# Mutating a nanobody against a cyanobacterial aspartyl protease

The target is an aspartyl protease from Cyanobacteriota: MQGSLGENNELLFEIRLVTTDGIDFTIDAMLDTGFSGWLTLDIQDLDGLDVQYIGTQNMQLATGEEVEFNLYTGSIYFDRQEVNIIIHAALGIPQVLLGRQLLINRRLVVDISSSILTLGETTES

The starting nanobody, numbered sequentially along its chain, is: QVQLQESGGGLVQAGGSLRLSCTASGRTDDILEMGWFRQAPGKEREFVATVDGDDGDTDYADSVKGRFTISRDNAKNTVYLQMNSLKPEDTAVYYCAALALDPDNPGSVNLYWGQGTQVTVSS

This is the structural model for those sequences.
Amino acid sequence: MQGSLGENNELLFEIRLVTTDGIDFTIDAMLDTGFSGWLTLDIQDLDGLDVQYIGTQNMQLATGEEVEFNLYTGSIYFDRQEVNIIIHAALGIPQVLLGRQLLINRRLVVDISSSILTLGETTES
Amino acid sequence: QVQLQESGGGLVQAGGSLRLSCTASGRTDDILEMGWFRQAPGKEREFVATVDGDDGDTDYADSVKGRFTISRDNAKNTVYLQMNSLKPEDTAVYYCAALALDPDNPGSVNLYWGQGTQVTVSS
């Protein structure tokens, strides 16, 4: 899977969000290796997505601030595969974040000097 | 690969109480959360309550806060819903649910459902 670097070297990967209407849409999500989950969204961006509310979770941000996230199950396409995930949603999320759960069994390669960002499968011997 | 069995539903007068139980079996080590949903006739299934398996955090729908209490017995893989001060509007089929990691598709989750137990609250 090929990623892209944002203007401030954000690590961007494309995802496709699954909707109730079957008219899915593609967005860039920023990889955050400090996030232990799958995906964060602004709660206002959930409209039209095929999701199921399943409760809340409090998480501490890097600033030390504790935020209550609403949790939803849903599906995305990531690396051309449909993945069932947990979406963390709160008000005022400025950017869609990808977390470490989407990196399981993957090799992340980041080379800022060469503008290389890839996510591949792990090599087994 | 998680199976859920509910019990405890029935008929009760308004203001009464019921306790629902749900026992998980199968691959229970991967369960992240357990909870309750309900569906009244002609309505969509709605969230009622959940309990997190790791830290025991609970969450409730606004319509049941202060009246319903969810709890979990990890040794028995069982979740309970204590329903007090029942109202006719609480009449529904109550479904147990478990959210679990998918051991066959790393990075994916599954939401498992029980068969449902009827709760009827008469006025």

All structures and binding effects described here are computed rather than measured.

## D59W

In the binder's CDR2, D59 hydrogen-bonds to target Y53 and rests against target G55 and T56. For the D59W mutant, predicted affinity declines sharply. No reliable binding pose emerges, perhaps because a bulky indole cannot replace a small polar group against this strand.

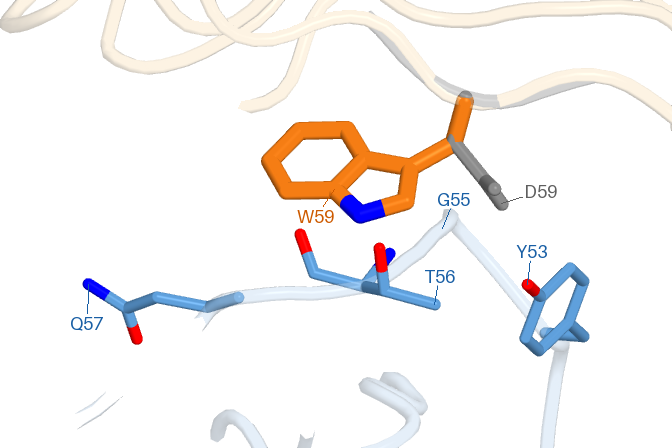
D59W overlaid on the incumbent's pose, with the old side chain gray, the new one orange, and target Y53, G55, T56 and Q57 blue. In every panel, a dashed line is a polar contact in that particular model; only those that persist from model to model count as bonds in the text.

## L101V and P106M

In CDR3, L101 lies against target W38, while P106 grazes target I104 and N105. If both mutations are made, binding is likely to be poorer. M106 keeps the same marginal contacts, but V101 has no stable partner, suggesting that valine is too short to reach the tryptophan.

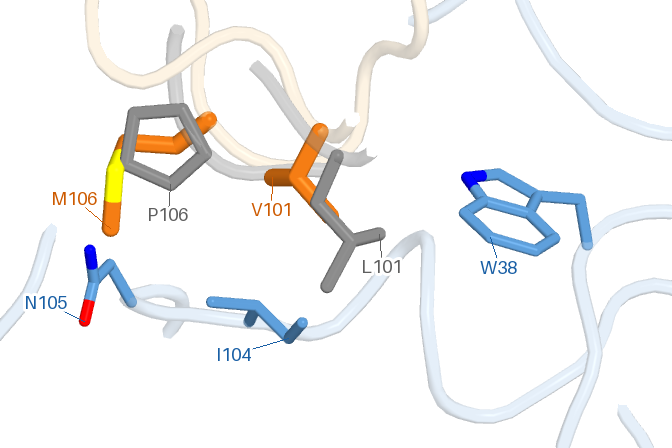
L101V and P106M near target W38, I104 and N105.

## S108V and L111I

S108 in CDR3 hydrogen-bonds to the backbone of target N84, and nearby L111 brushes target Q52 and T73. In the prediction, this pair seems to hurt binding badly. The mutant cannot be placed with confidence. Losing the serine hydroxyl is a plausible cause, although the two effects are not separated.

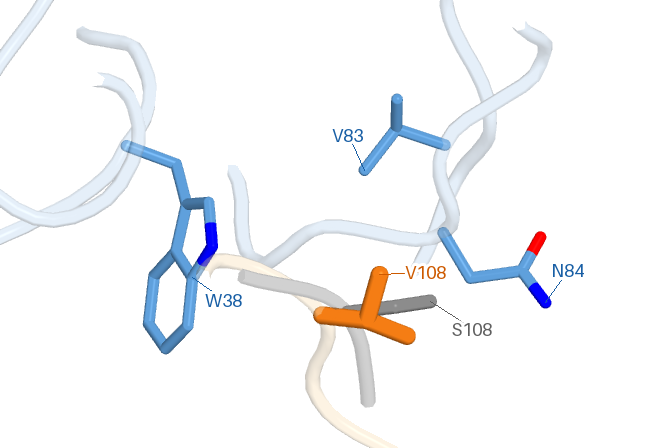
S108V beside target W38, V83 and N84.

## T50Y and V109L

T50 in CDR2 hydrogen-bonds to the backbone of target I54. V109 in CDR3 nestles among target W38, N84, I85 and I86, pairing its backbone with that of N84. In this mutant, the binder's modelled hold is much weaker. No dependable pose is found, and either enlarged side chain might crowd the target's strands.

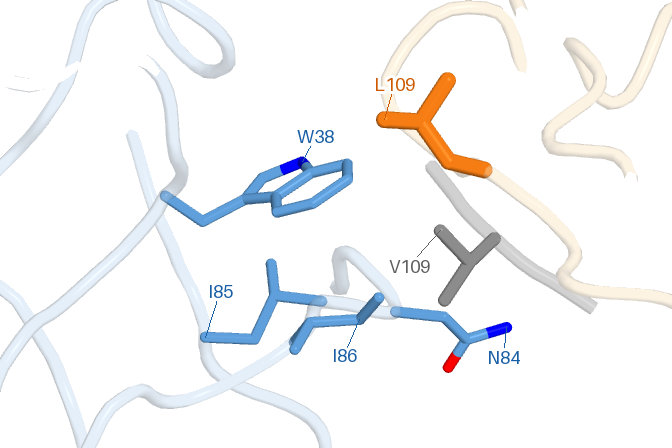
V109L with target W38, N84, I85 and I86.

## L99I and G107A

Within CDR3, L99 contacts target I54, T73 and I86, and the G107 backbone hydrogen-bonds to target W38. The predicted effect is a probable improvement, and this mutant becomes the incumbent.

I99 retains target I54 and T73 but leaves I86. A107 keeps the backbone bond and adds contact with target L102, while the binder's P106 gains a backbone hydrogen bond to target Q101. Alanine may steady the loop against this helix, although neither mutation is tested alone.

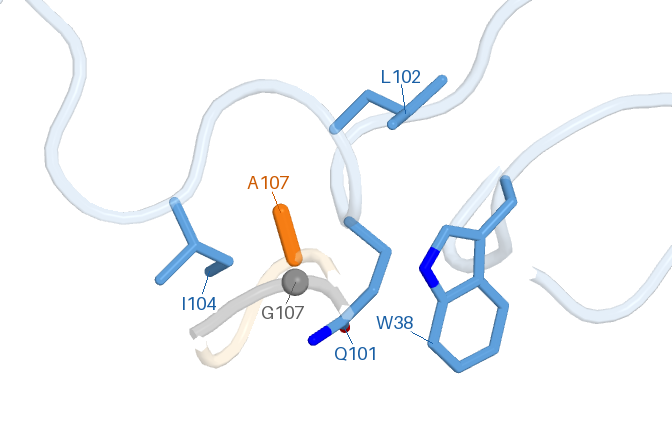
G107A with target W38, Q101, L102 and I104.

## S108I

The binder's S108, which bonds to the backbone of target N84, now changes alone. For the S108I mutant, computed affinity falls steeply, and no credible pose remains. Like valine earlier, isoleucine is branched and lacks a hydroxyl, so the position appears to need a small hydrogen-bonding side chain.

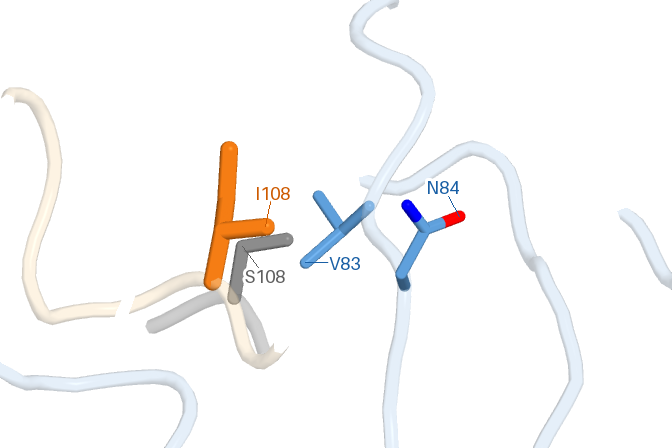
S108I overlaid on the incumbent's pose, near target V83 and N84.

## P106Y and V109S

In CDR3, P106 bonds through its backbone to target Q101 and leans on target I104. V109 occupies the patch around target W38 and I85. With these mutations, binding is expected to be far poorer. The pose is uncertain: removing proline may loosen the loop, and serine may be too polar for the hydrophobic patch.

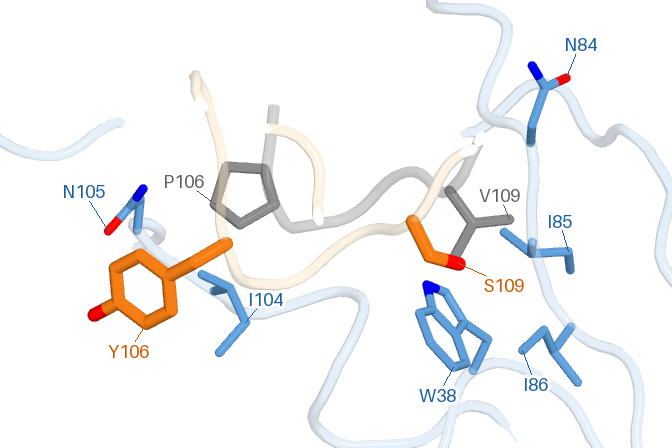
P106Y and V109S overlaid on the incumbent's pose, near target W38, I85 and I104.

## V109I and L111T

The binder's V109 contacts target W38, N84, I85 and I86, whereas L111 only skims target T73. This pair seems to help predicted binding and is carried forward into the incumbent.

I109 keeps the backbone pairing and trades target I86 for T73. T111 makes no lasting contact, and the binder's S108 now meets target V83. Isoleucine may fill the patch better while preserving valine's strand-favoring branching, though T111 could also contribute.

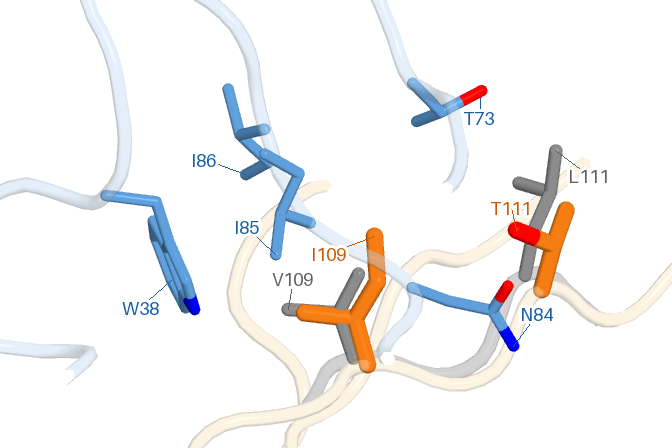
V109I and L111T with target W38, T73, N84, I85 and I86.

## L32D and I99M

L32 in CDR1 lightly touches target W38 and I86, and I99 in CDR3 sits against target I54 and T73. In this mutant, the predicted hold is far weaker, with no trustworthy pose. A charge beside hydrophobic residues could be responsible, as could methionine's greater flexibility.

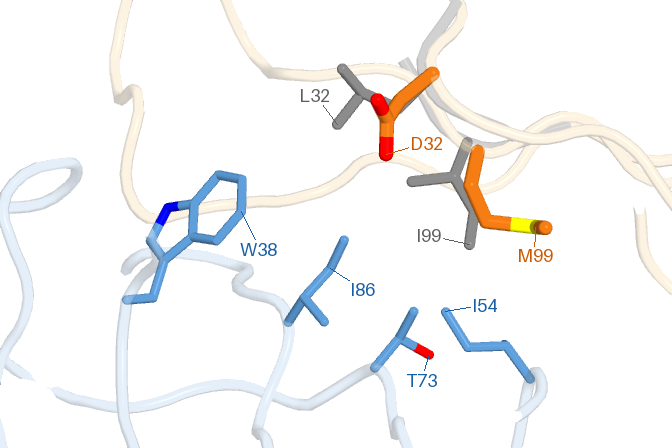
L32D and I99M overlaid on the incumbent's pose, near target W38, I54, T73 and I86.

## A107F

A107 in CDR3 touches target L102 and bonds through its backbone to target W38. The model marks A107F as a probable impairment. The bond survives, but F107 lies on target V83 instead of L102, and the binder's S108 loses its contact with V83. The ring may be too large to fit without disturbing its neighbor.

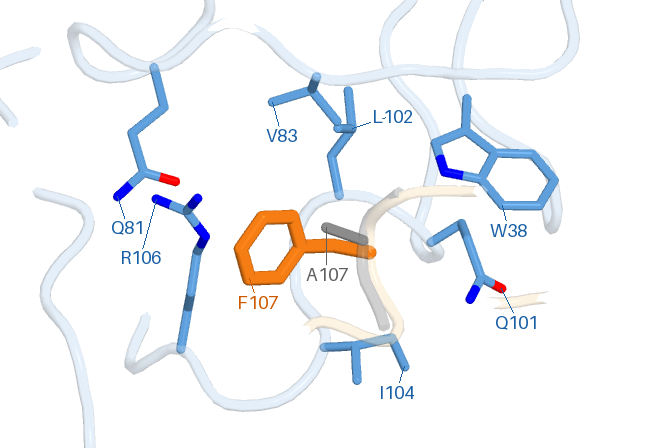
A107F with target W38, V83, L102 and surrounding residues.

## N105W

The binder's N105, in CDR3, makes only glancing contact with target V83. For the N105W mutant, predicted affinity drops greatly, and no convincing complex forms. So slight a contact does not explain the loss, which may involve loop shape.

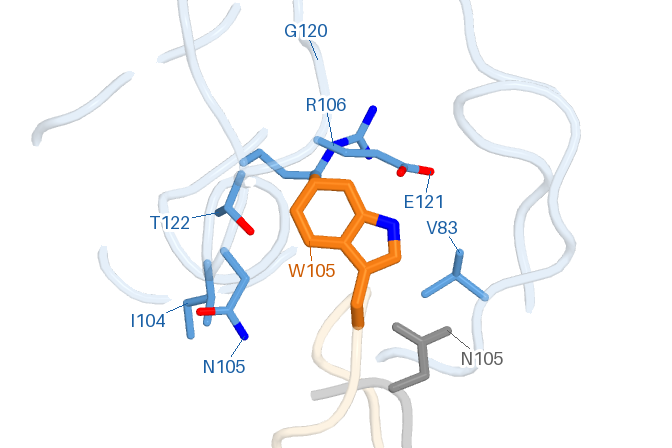
Binder mutation N105W near target V83, I104, N105 and R106.

## I99F and I109F

Both CDR3 isoleucines meet target T73, with I99 also against target I54 and I109 against target W38, N84 and I85. If both become phenylalanine, binding is likely to be much poorer. The binder has no well-defined placement, possibly because these sites lack room for two rings.

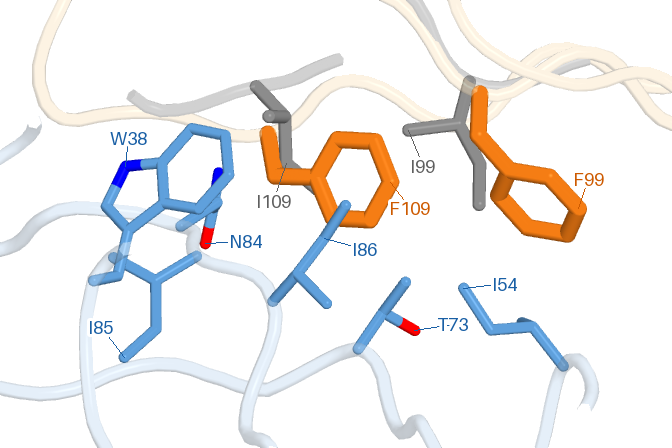
I99F and I109F overlaid on the incumbent's pose, near target W38, I54, T73 and I85.

## L32I

L32 in CDR1 sits just within reach of target W38 and I86. In the model, L32I seems to hurt binding severely. The binder adopts a different pose, in which I32 has no consistent contact. Leucine's faint contacts do not account for this, but it may help support the binding loops.

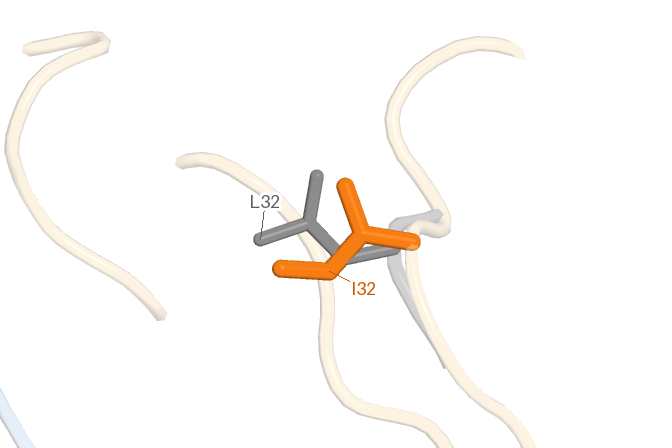
L32I, with the incumbent overlaid on the mutant's pose and no target residue near enough to draw.

## L32F and I99V

The binder's L32 borders target W38 and I86, while I99 bridges target I54 and T73. In this mutant, the computed hold is weaker. F32 settles against target I86, but V99 loses target I54. The binder's A107 and S108 also part from target L102 and V83, respectively. These losses may outweigh the ring's new contact.

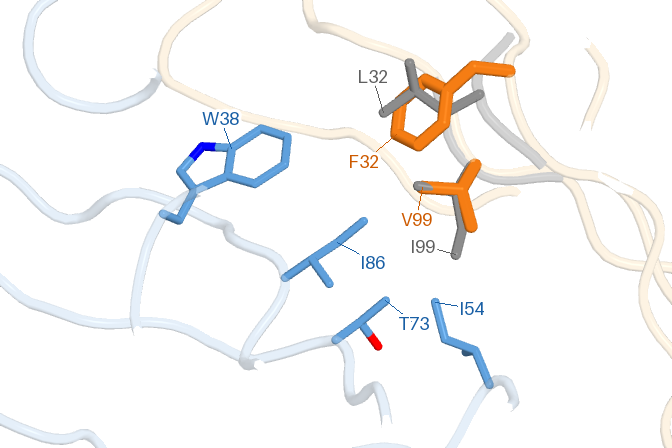
L32F and I99V with target W38, I54, T73 and I86.

## D59L and I109F

D59 in CDR2 hydrogen-bonds to target Y53 and the backbone of target T56. I109 in CDR3 contacts target W38, T73, N84 and I85. The prediction is a probable large impairment, with the pose unresolved. Leucine cannot make aspartate's hydrogen bonds and phenylalanine may overfill its site, so either could be the cause.

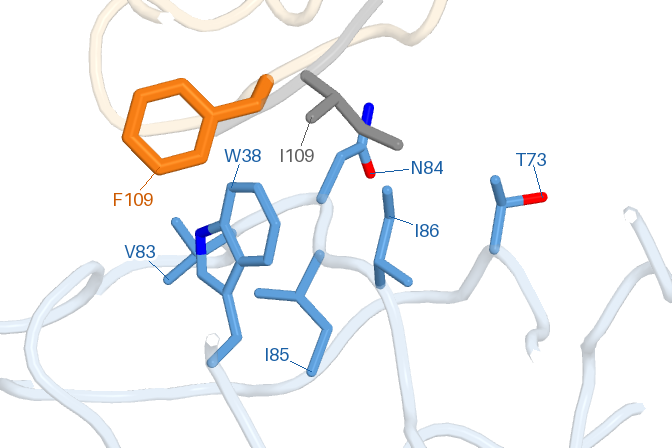
I109F with target W38, T73, V83, N84, I85 and I86.

## E33Y

E33 in CDR1 scarcely reaches target I54. For the E33Y mutant, predicted affinity improves, making it the incumbent.

Y33 lies against target I54, L71 and I86, a hydrophobic surface that probably suits a ring better than a carboxylate. The gain comes although the binder's D59 loses its bond to target Y53, and its A107 and S108 lose contact with target L102 and V83.

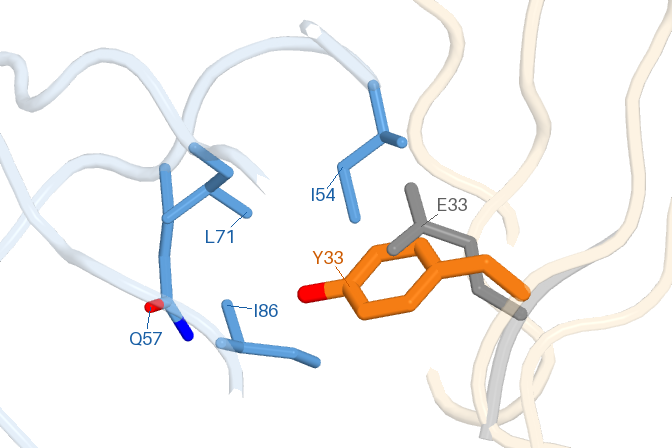
E33Y with target I54, Q57, L71 and I86.

## Y33L

The binder's Y33 covers target I54, L71 and I86. If Y33L is made, binding is likely to be comparable, so the incumbent keeps tyrosine. L33 only brushes target I54 and I86. The earlier gain may therefore owe more to removing glutamate's charge than to the ring's packing.

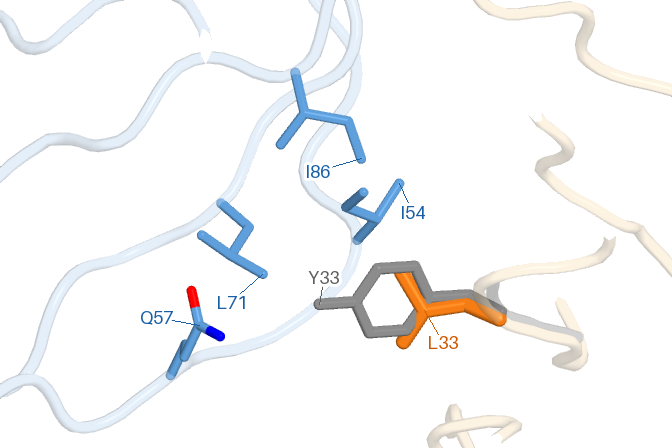
Y33L with target I54, Q57, L71 and I86.

## A107I

A107 in CDR3 now contributes only its backbone bond to target W38. A107I seems to matter little for predicted binding, and alanine stays. I107 keeps the bond and reaches target V83, L102 and I104, so added contacts need not bring a gain.

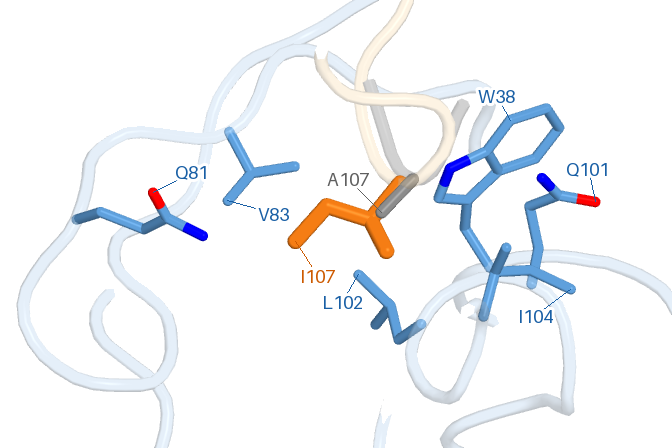
A107I with target W38, V83, L102 and I104.

## The resulting design

The best design carries E33Y, L99I, G107A, V109I and L111T. It is predicted to bind far better than the starting nanobody, with a confidently modelled interface.

Its sequence is: QVQLQESGGGLVQAGGSLRLSCTASGRTDDILYMGWFRQAPGKEREFVATVDGDDGDTDYADSVKGRFTISRDNAKNTVYLQMNSLKPEDTAVYYCAAIALDPDNPASINTYWGQGTQVTVSS

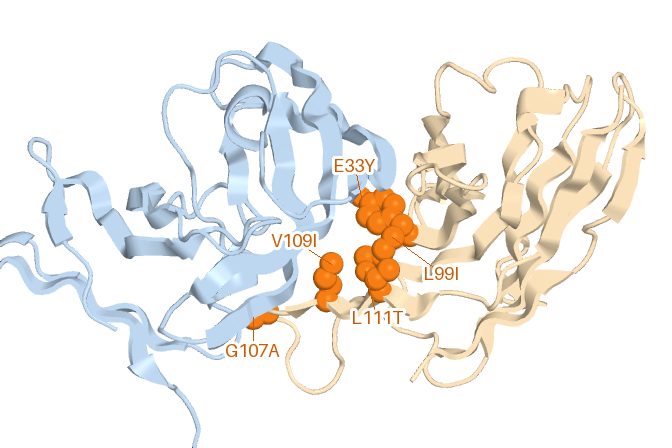
The whole final complex, with the target pale blue, the binder pale orange and the mutated side chains as orange spheres.

## What this target wants from a binder

The predictions favor medium-sized hydrophobic side chains against target W38, I54, T73, I85 and I86. The binder supplies these through I99, L101 and I109, with an uncharged tyrosine or leucine at position 33. Its framework residues F37 and F47 cover the target strand from Q52 to I54.

Hydrogen bonds appear to align this packing. Small polar side chains are favored at binder T50, D59 and S108, which bond to the backbones of target I54, T56 and N84. The backbones of binder P106, A107 and I109 engage target Q101, W38 and N84, respectively, and position 107 accepts alanine or isoleucine.

Single mutants argue against D59W, S108I, N105W, L32I and, less strongly, A107F. Double mutants suggest, without isolating the cause, avoiding aromatic rings at binder positions 50, 99 and 109, serine at 109, and shorter side chains at 99 and 101. The predictions also favor retaining the binder's L32 and N105, even though both made little contact with the target.